# Design review: a helical minibinder against a MarR family regulator

A phenylalanine on a loop between helices marks the binding site on this target, a MarR family transcriptional regulator from Actinomycetes. The structures and binding outcomes described here were all computed, and none was measured.

Target sequence: MDLAYELHDLVRTLDREAERMLRPLNLTYNRYLALEIVGEHPGVSGAQLARALGITEASCSALVRRLIADGLAADLAQKGGGNVRRLHLTENGELLRGKASHALGGPFDDVVRRLGFDPLRLAQTIRSIHDELKNG

Starting binder, 93 residues: NEKEEKEEKDERIRQMIIDFAEDLRDALEDALEKAEEAGASPEVIAILEAMIFVVSQQIEKFKNAPPEDFDPIFTYLEAVMIFYFNLLAAAMN

Here is the predicted structure of the unmutated complex.
């Protein structure tokens, strides 16, 4: 009984903190992640986005329609492109992404060091992966 | 030929990403062990456990992902980790 209460209370606390960080921006967790993915990868397809988010294509389509309706994303499917969406953020979408990233970008290096990571080495490894991905 | 070179490069990148994610998971597991030994709060423990779970899921996803998915999946992993590190910062204050 005490264990069940503690697990429930912890989940509620984590949800509240996540909601608190994103609530001023009117963002859910998946909307935030979608902004990051589409912002970093202009032209990403709806199917690619669904796979990255780990949600169904139907759920992702609903998410994308909402982002477009809110003026945060657009579908730039080329003439003759058929059913394939090619997504990018609008100027407002980039602004919201920037606000979310700033709100979440607190003392990241301090937390990473407290956990025993080397933030410089971590950043260098991440950079190497990005460099390899660009050279595709 | 170009097809073979691309396939070799893609598999090299896949392994780089998997190696990174496995190293991240190992470091998080070490951090969890140290947090448990130090008597960290249940909130800190749960956040670390969630991070390890998410990283483990991404490792399995990268093993089977088509190369065109590497970029968005890696961005997802980065964004999720930033989110959880912020939760840790709040829980540890």
């Amino acid at each position: 009984m005490d264990l069940a209460y503690e697990l429930h209370d912890l989940v509620r606390t984590l949800d509240r903190e996540a909601e608190r960080m994103l609530r001023p921006l009117n963002l859910t967790y998946n909307r935030y992640l979608a902004l990051e993915i589409v912002g970093e990868h202009p032209g990403v397809s709806g199917a690619q986005l669904a796979r990255a988010l780990g949600i169904t294509e139907a759920s992702c389509s609903a998410l994308v329609r909402r982002l477009i309706a809110d003026g945060l994303a657009a579908d730039l499917a080329q003439k003759g492109g058929g059913n394939v969406r090619r997504l990018h953020l609008t100027e407002n979408g980039e602004l919201l992404r920037g606000k979310a990233s700033h709100a979440l970008g607190g003392p990241f290096d301090d937390v990473v060091r407290r956990l025993g990571f080397d933030p410089l080495r971590l950043a260098q490894t991440i950079r190497s992966i990005h460099d390899e991905l660009k050279n595709g | 030929n170009e097809k073979e070179e691309k396939e070799e490069k893609d598999e090299r990148i896949r392994q780089m990403i998997i190696d990174f994610a496995e190293d991240l998971r190992d470091a998080l597991e070490d951090a969890l062990e140290k947090a448990e030994e130090a008597g960290a709060s249940p909130e800190v423990i749960a956040i670390l456990e969630a991070m390890i779970f998410v990283v483990s899921q991404q490792i399995e996803k990268f093993k089977n992902a088509p190369p065109e998915d590497f970029d968005p999946i890696f961005t997802y992993l980065e964004a999720v980790m930033i989110f959880y590190f912020n939760l840790l910062a709040a829980a540890m204050n």

That phenylalanine, target F117, lay against the binder's helix 1, which also covered target L122, I126 and I129. Helix 2 met target L10 and L14, while helix 3 ran from target H41 and R51 past L33 to F108. All mutations below were made in the binder, and the starting design served as the initial running best.

## 1. A46->G, I73->A and F83->R

If A46->G, I73->A and F83->R were tested together, the mutant should come out level with the running best. G46 in helix 2 and A73 in helix 3 only grazed target L10 and A52, respectively. In helix 3, R83 lost the phenylalanine's contacts with target L22 and L104 but formed a salt bridge to D15 and a hydrogen bond to Y29. The polar gains may have offset the lost packing. None of these mutations was kept.

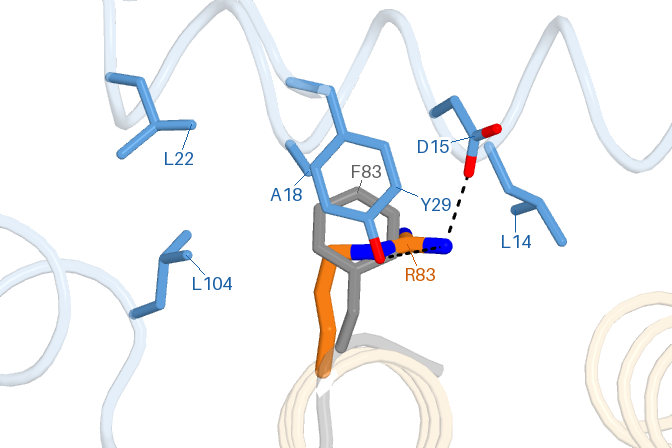
F83->R near target D15, A18, L22, Y29 and L104, with the old side chain gray, the new one orange and target residues blue. In every panel, a dashed line is a polar contact in that particular model; the text counts only contacts that most of the models share.

## 2. K9->R

Predicted binding to the target, given K9->R, stayed level. This helix 1 residue remained against target N135, while its hydrogen bond moved from the backbone of N135 to that of E132. One long, positive side chain apparently served as well as the other, and the starting design stood.

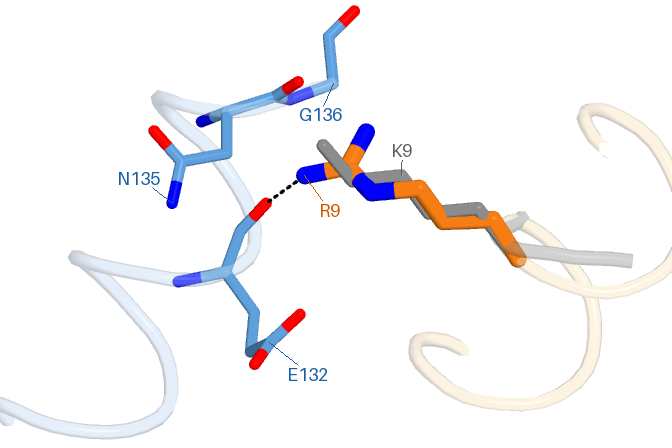
K9->R beside target E132, N135 and G136.

## 3. P42->N

When P42->N was modeled, the stability of the complex was essentially unaffected. Neither residue made a lasting target contact from this helix 2 position. A salt bridge appeared elsewhere, between binder R12 and target E132, without evident benefit, and the mutation was not kept.

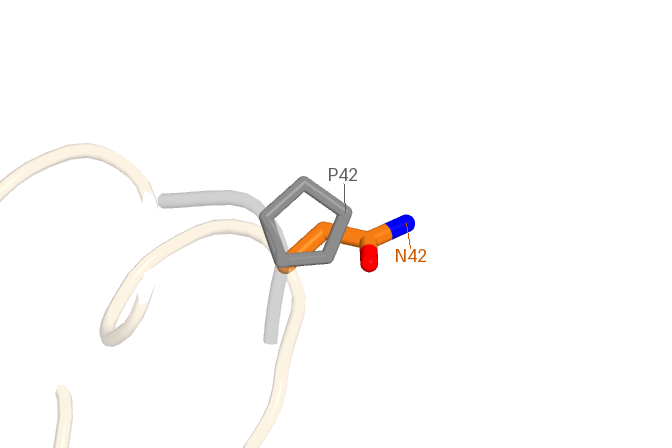
P42->N, with no target residue near enough to be drawn.

## 4. K9->R, F70->L and F83->M

Computationally, the binder carrying K9->R, F70->L and F83->M bound far more favorably than the running best. In helix 3, M83 stayed against target A18 and Y29, gave up L22 and L104, and reached Y32. L70 retained little of the former contact with target L133, which binder I17 now met. R9 stayed beside target N135 without the lysine's hydrogen bond.

A flexible methionine may fit among the target's tyrosines better than a rigid ring. However, only K9->R had been tried alone, with no clear effect, so the gain belonged to the combination. All three mutations were carried forward.

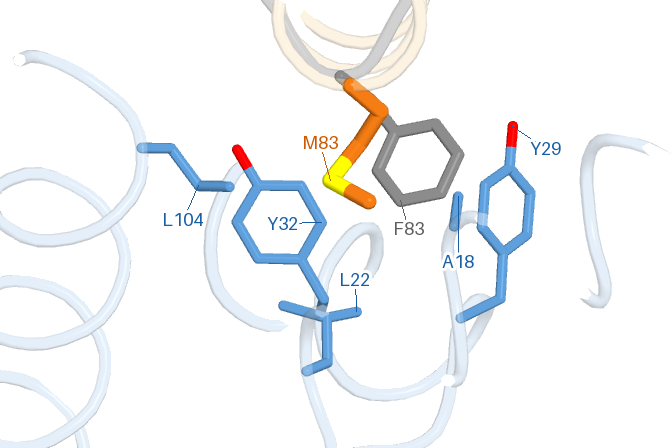
F83->M among target A18, L22, Y29, Y32 and L104.

## 5. F85->I

With F85->I in place, predicted binding rose. The helix 3 phenylalanine had touched target F108, V112 and L115, whereas isoleucine sat against F108 and V111. Next door, binder N86 gained contact with target P107. The more compact side chain probably let the helix settle better on this hydrophobic patch, and the mutant became the running best.

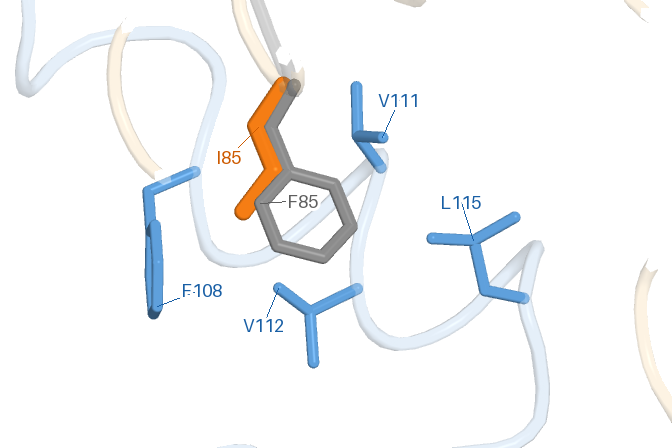
F85->I against target F108, V111, V112 and L115.

## 6. Q57->H

If tested, Q57->H should fall far behind the running best. Glutamine had only brushed target H8 from helix 2, and histidine held no stable contact. Binder E78 lost its packing against target H130, though a like-charge approach between binder E43 and target E17 also disappeared. These small changes did not explain so large a drop. Q57 was retained.

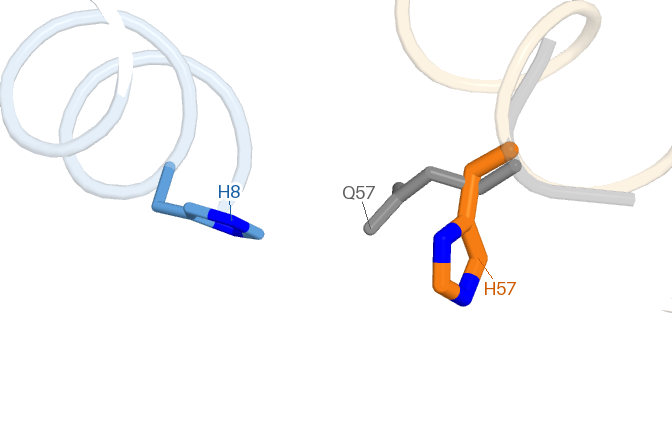
Q57->H near target H8.

## 7. D71->G

Given D71->G, the binder's predicted affinity rose sharply. The aspartate, early in helix 3, had touched target H41 and L133 and hydrogen-bonded to H41 through both side chain and backbone. Glycine kept only the backbone bond.

The contacts alone did not explain the gain. One possibility is that holding a carboxylate partly out of water beside target L133 cost more than its hydrogen bond repaid. G71 joined the running best.

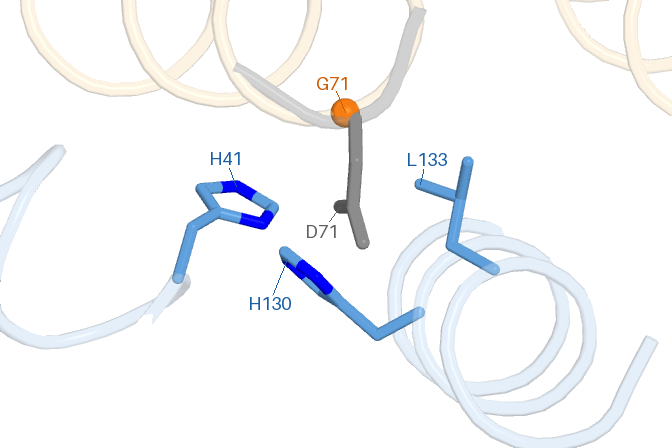
D71->G beside target H41, H130 and L133.

## 8. I13->V, I47->V and L87->F

When I13->V, I47->V and L87->F were modeled together, the complex was strongly destabilized. V13 in helix 1 still met target E132 and L133, but V47 in helix 2 scarcely reached L14. F87 in helix 3 kept the leucine's target neighbors, L14, E17, A18 and M21, while binder V54, A79 and I82 each lost packing. The ring may have wedged the surfaces apart as valine loosened the fit, but neither effect was isolated. The set was discarded.

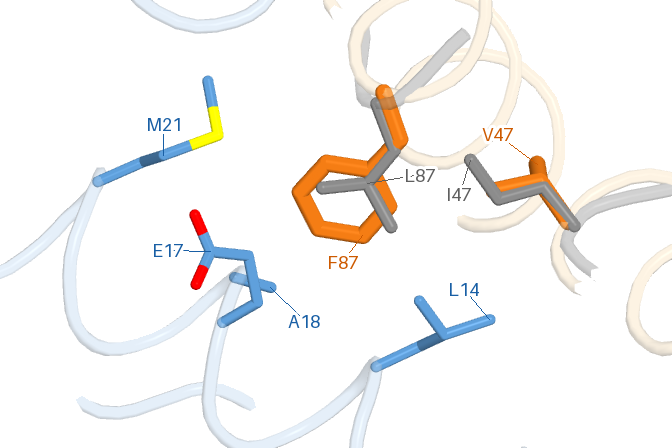
L87->F and I47->V around target L14, E17, A18 and M21.

## 9. M92->L

The binder carrying M92->L was computed to bind comparably to the running best. At the end of helix 3, methionine had skimmed target R114 and L115, and leucine rested more fully against R114. Contact at this edge seemed to count for little, and M92 stayed.

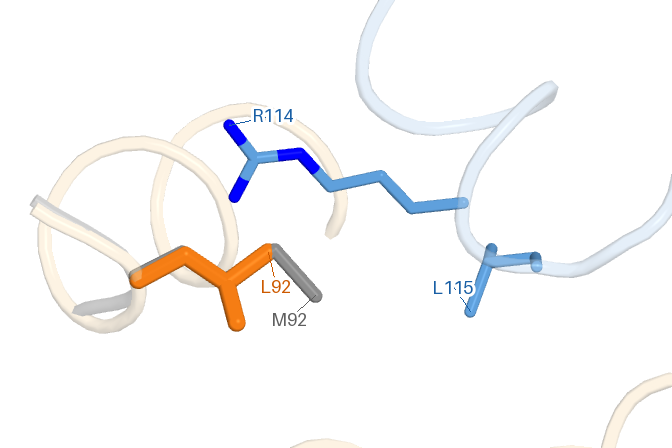
M92->L beside target R114 and L115.

## 10. I47->Y

With I47->Y in place, modeled binding fell. Tyrosine still met target L14 from helix 2, but binder I17, L24 and A31 lost contact with target L133, F117 and L115, respectively. New contacts with target F108 and L14 evidently did not compensate. The bulky ring may have shifted the whole binder, and I47 was retained.

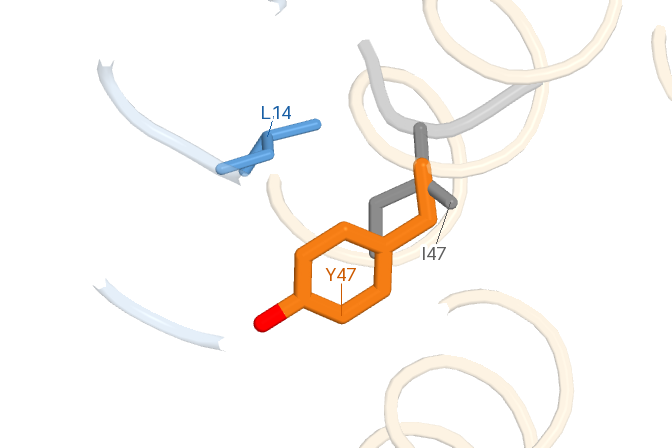
I47->Y against target L14.

## 11. I73->D

In a test, I73->D would be expected to trail the running best. The helix 3 aspartate stayed against target A52 and formed a salt bridge to R51. However, binder D69 lost its own bridge to that arginine, and binder E68 lost its backbone hydrogen bond to target Q48. The new charge appeared to displace an existing interaction instead of adding one, and it was not kept.

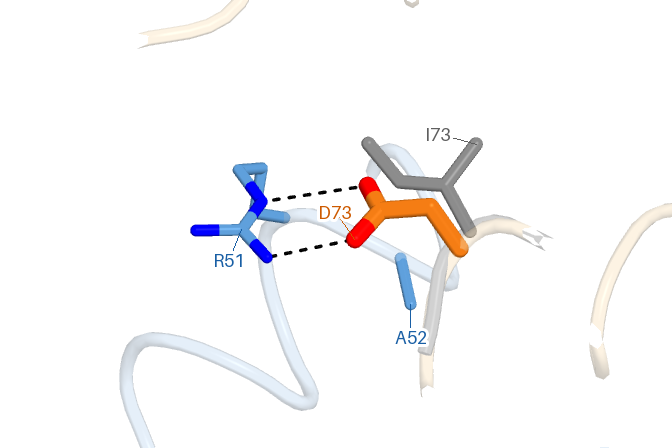
I73->D beside target R51 and A52.

## 12. L28->A

Predicted binding, given L28->A, dropped. The helix 1 leucine had made only glancing contact with target L115, and alanine made no consistent contact. Binder I17 also parted from target L133, and binder N86 from target P107. The leucine, which stayed, may support the binder's own helical packing and thereby position other interface residues.

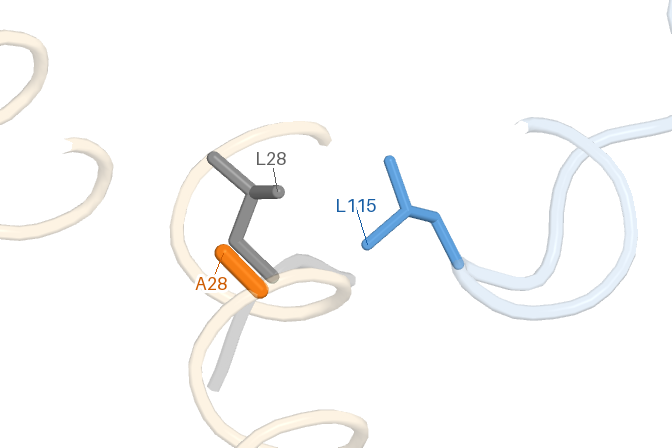
L28->A near target L115.

## 13. I85->F

When the reversal I85->F was modeled, the complex was destabilized. The ring reached target F108, V112, L115 and F117 but left V111, and binder N86 lost target P107. This mirrored mutant 5 and suggested that fit mattered more here than reach. I85 was retained.

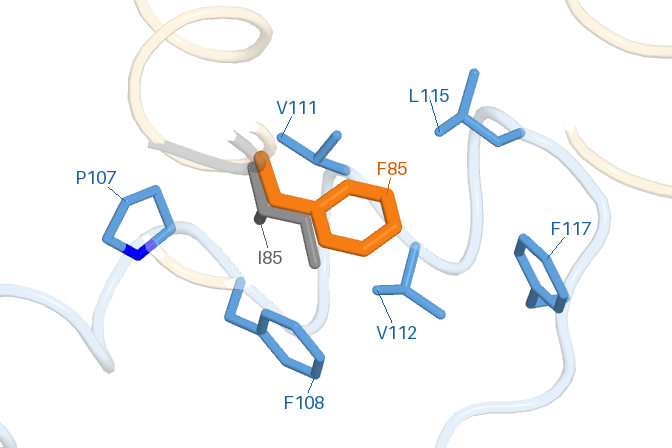
I85->F among target P107, F108, V111, V112, L115 and F117.

## 14. E49->D, A79->L and Y84->E

Computationally, the mutant with E49->D, A79->L and Y84->E bound far less favorably than the running best. Position 49 in helix 2 remained at the fringe of target L10. In helix 3, L79 added target L33 to its contacts with Y32 and E36, while binder V80 lost L33. E84 lost the tyrosine's hydrogen bond to target D15 and most of its contact with L14.

A carboxylate near target D15 could be repelled, and leucine could crowd a space suited to alanine, but these effects were not separated. None of the mutations was kept.

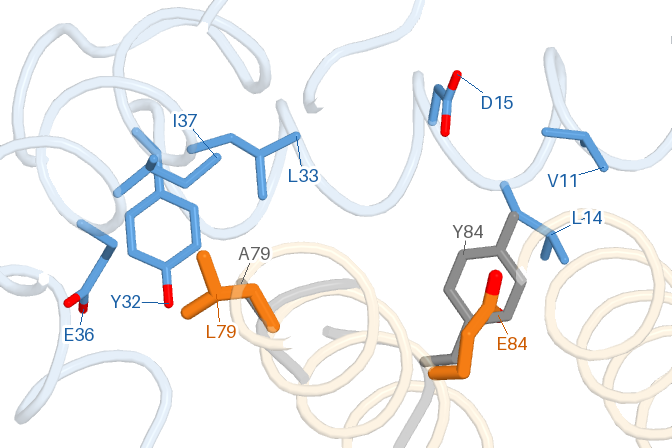
A79->L and Y84->E near target L14, D15, Y32, L33 and E36.

## 15. M16->V, L28->F and F74->R

With M16->V, L28->F and F74->R in place, predicted binding fell. In helix 1, V16 kept target I129 but lost S128 and E132, and F28 met target F117 as binder L24 lost it. In helix 3, F74 had nestled against target I126, I129 and H130, whereas arginine only brushed H41 and I129. Losing hydrophobic cover around target I129 was a plausible cause, though no single mutation could be blamed. The running best stood.

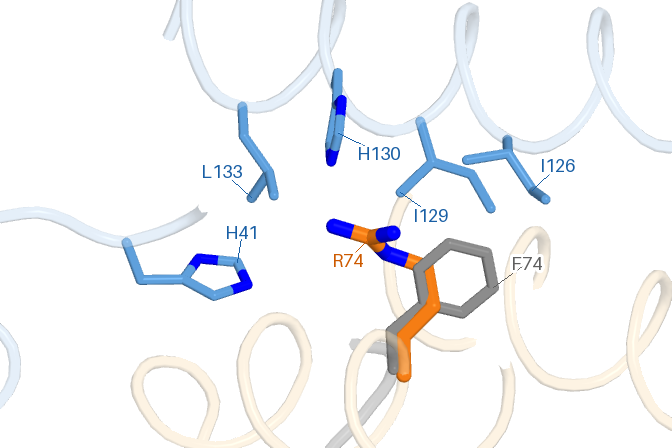
F74->R among target H41, I126, I129, H130 and L133.

## 16. A89->I

If A89->I were tested, it should come out behind the running best. Alanine, late in helix 3, had rested on target P107, while isoleucine left it and only skimmed L115. Helix 1 lost contacts with target L115, F117 and L133, although new ones formed around F108. The larger side chain probably did not fit against the proline, and it was set aside.

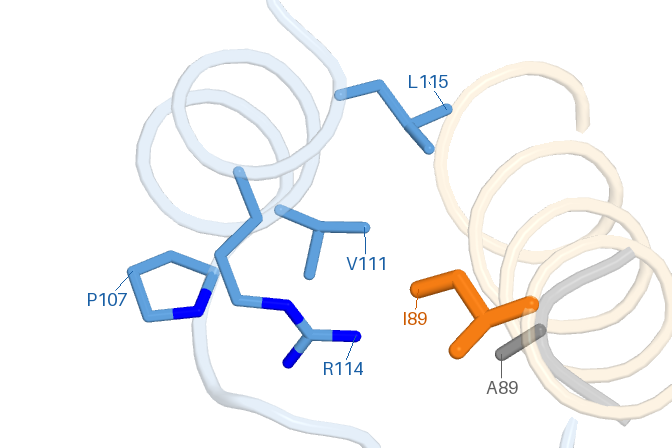
A89->I near target P107, V111, R114 and L115.

## 17. A89->V

Computed binding to the target, given A89->V, also dropped. Valine likewise lost target P107, and binder I17, L24 and A31 again lost contacts, even as binder R9 gained a salt bridge to target E132. Both replacements branch close to the backbone, making them bulkier than alanine and less suited to a helix. Either property could explain the results, and A89 stayed.

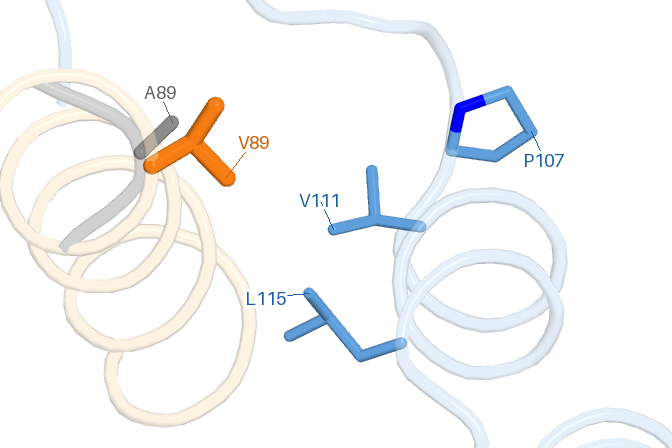
A89->V near target P107, V111 and L115.

## 18. E49->S

Modeling E49->S left the complex about as stable as before. Glutamate had only grazed target L10 from helix 2, and serine made no persistent contact. The position appeared to contribute little, and the mutation was not adopted.

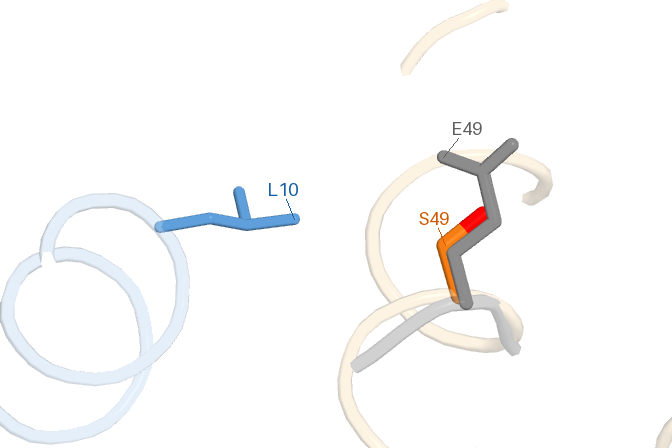
E49->S near target L10.

## 19. Q57->I

The binder carrying Q57->I was predicted to bind about as well as the running best. Isoleucine, like glutamine, lightly touched target H8. The drop in mutant 6 therefore seemed to reflect something about histidine, since glutamine itself was replaceable. The running best was unchanged.

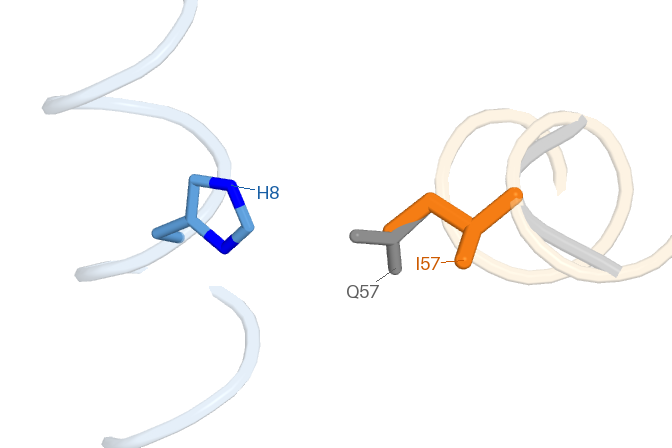
Q57->I near target H8.

## The overall best design and what the target favors

The best design was mutant 7, which carried K9->R, F70->L, D71->G, F83->M and F85->I. It was predicted to bind far better than the start, and its interface was modeled with confidence.

Final sequence: NEKEEKEERDERIRQMIIDFAEDLRDALEDALEKAEEAGASPEVIAILEAMIFVVSQQIEKFKNAPPEDLGPIFTYLEAVMIMYINLLAAAMN

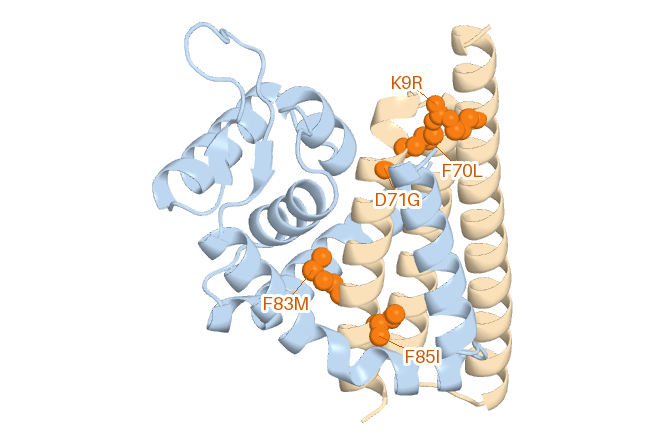
The whole final complex, with the target pale blue, the binder pale orange and side chains that differ from the start as orange spheres.

The predictions favored a broad, mostly hydrophobic interface. Binder I13, M16, I17, F20 and F74 covered the target helix around I129, while binder L24 and A27 lay against target F117. Binder I47, Y84 and L87 gathered around target L14. Polar links joined binder D69 to target R51, binder T75 to target H41, binder E78 to target H130 and binder Y84 to target D15. Most of these binder residues were never varied alone, so their individual worth remained uncertain.

The clearest preferences were in helix 3: glycine over aspartate at 71 beside target H41, isoleucine over phenylalanine at 85 against target F108 and V111, and alanine over branched residues at 89 against target P107. Single mutations also supported isoleucine at binder 47 and leucine at 28. Methionine at 83 and leucine at 70 were favored only as part of a combination. Binder positions 9, 42, 49 and 92 tolerated the single substitutions tried.

The predictions argued against tyrosine at binder 47, histidine at 57 and an aspartate at 73 competing for target R51. Combined mutants also cast doubt on charges at binder 74 and 84 and on extra bulk at 79 and 87. Overall, they favored nonpolar side chains sized to the available space over larger ones or added charges.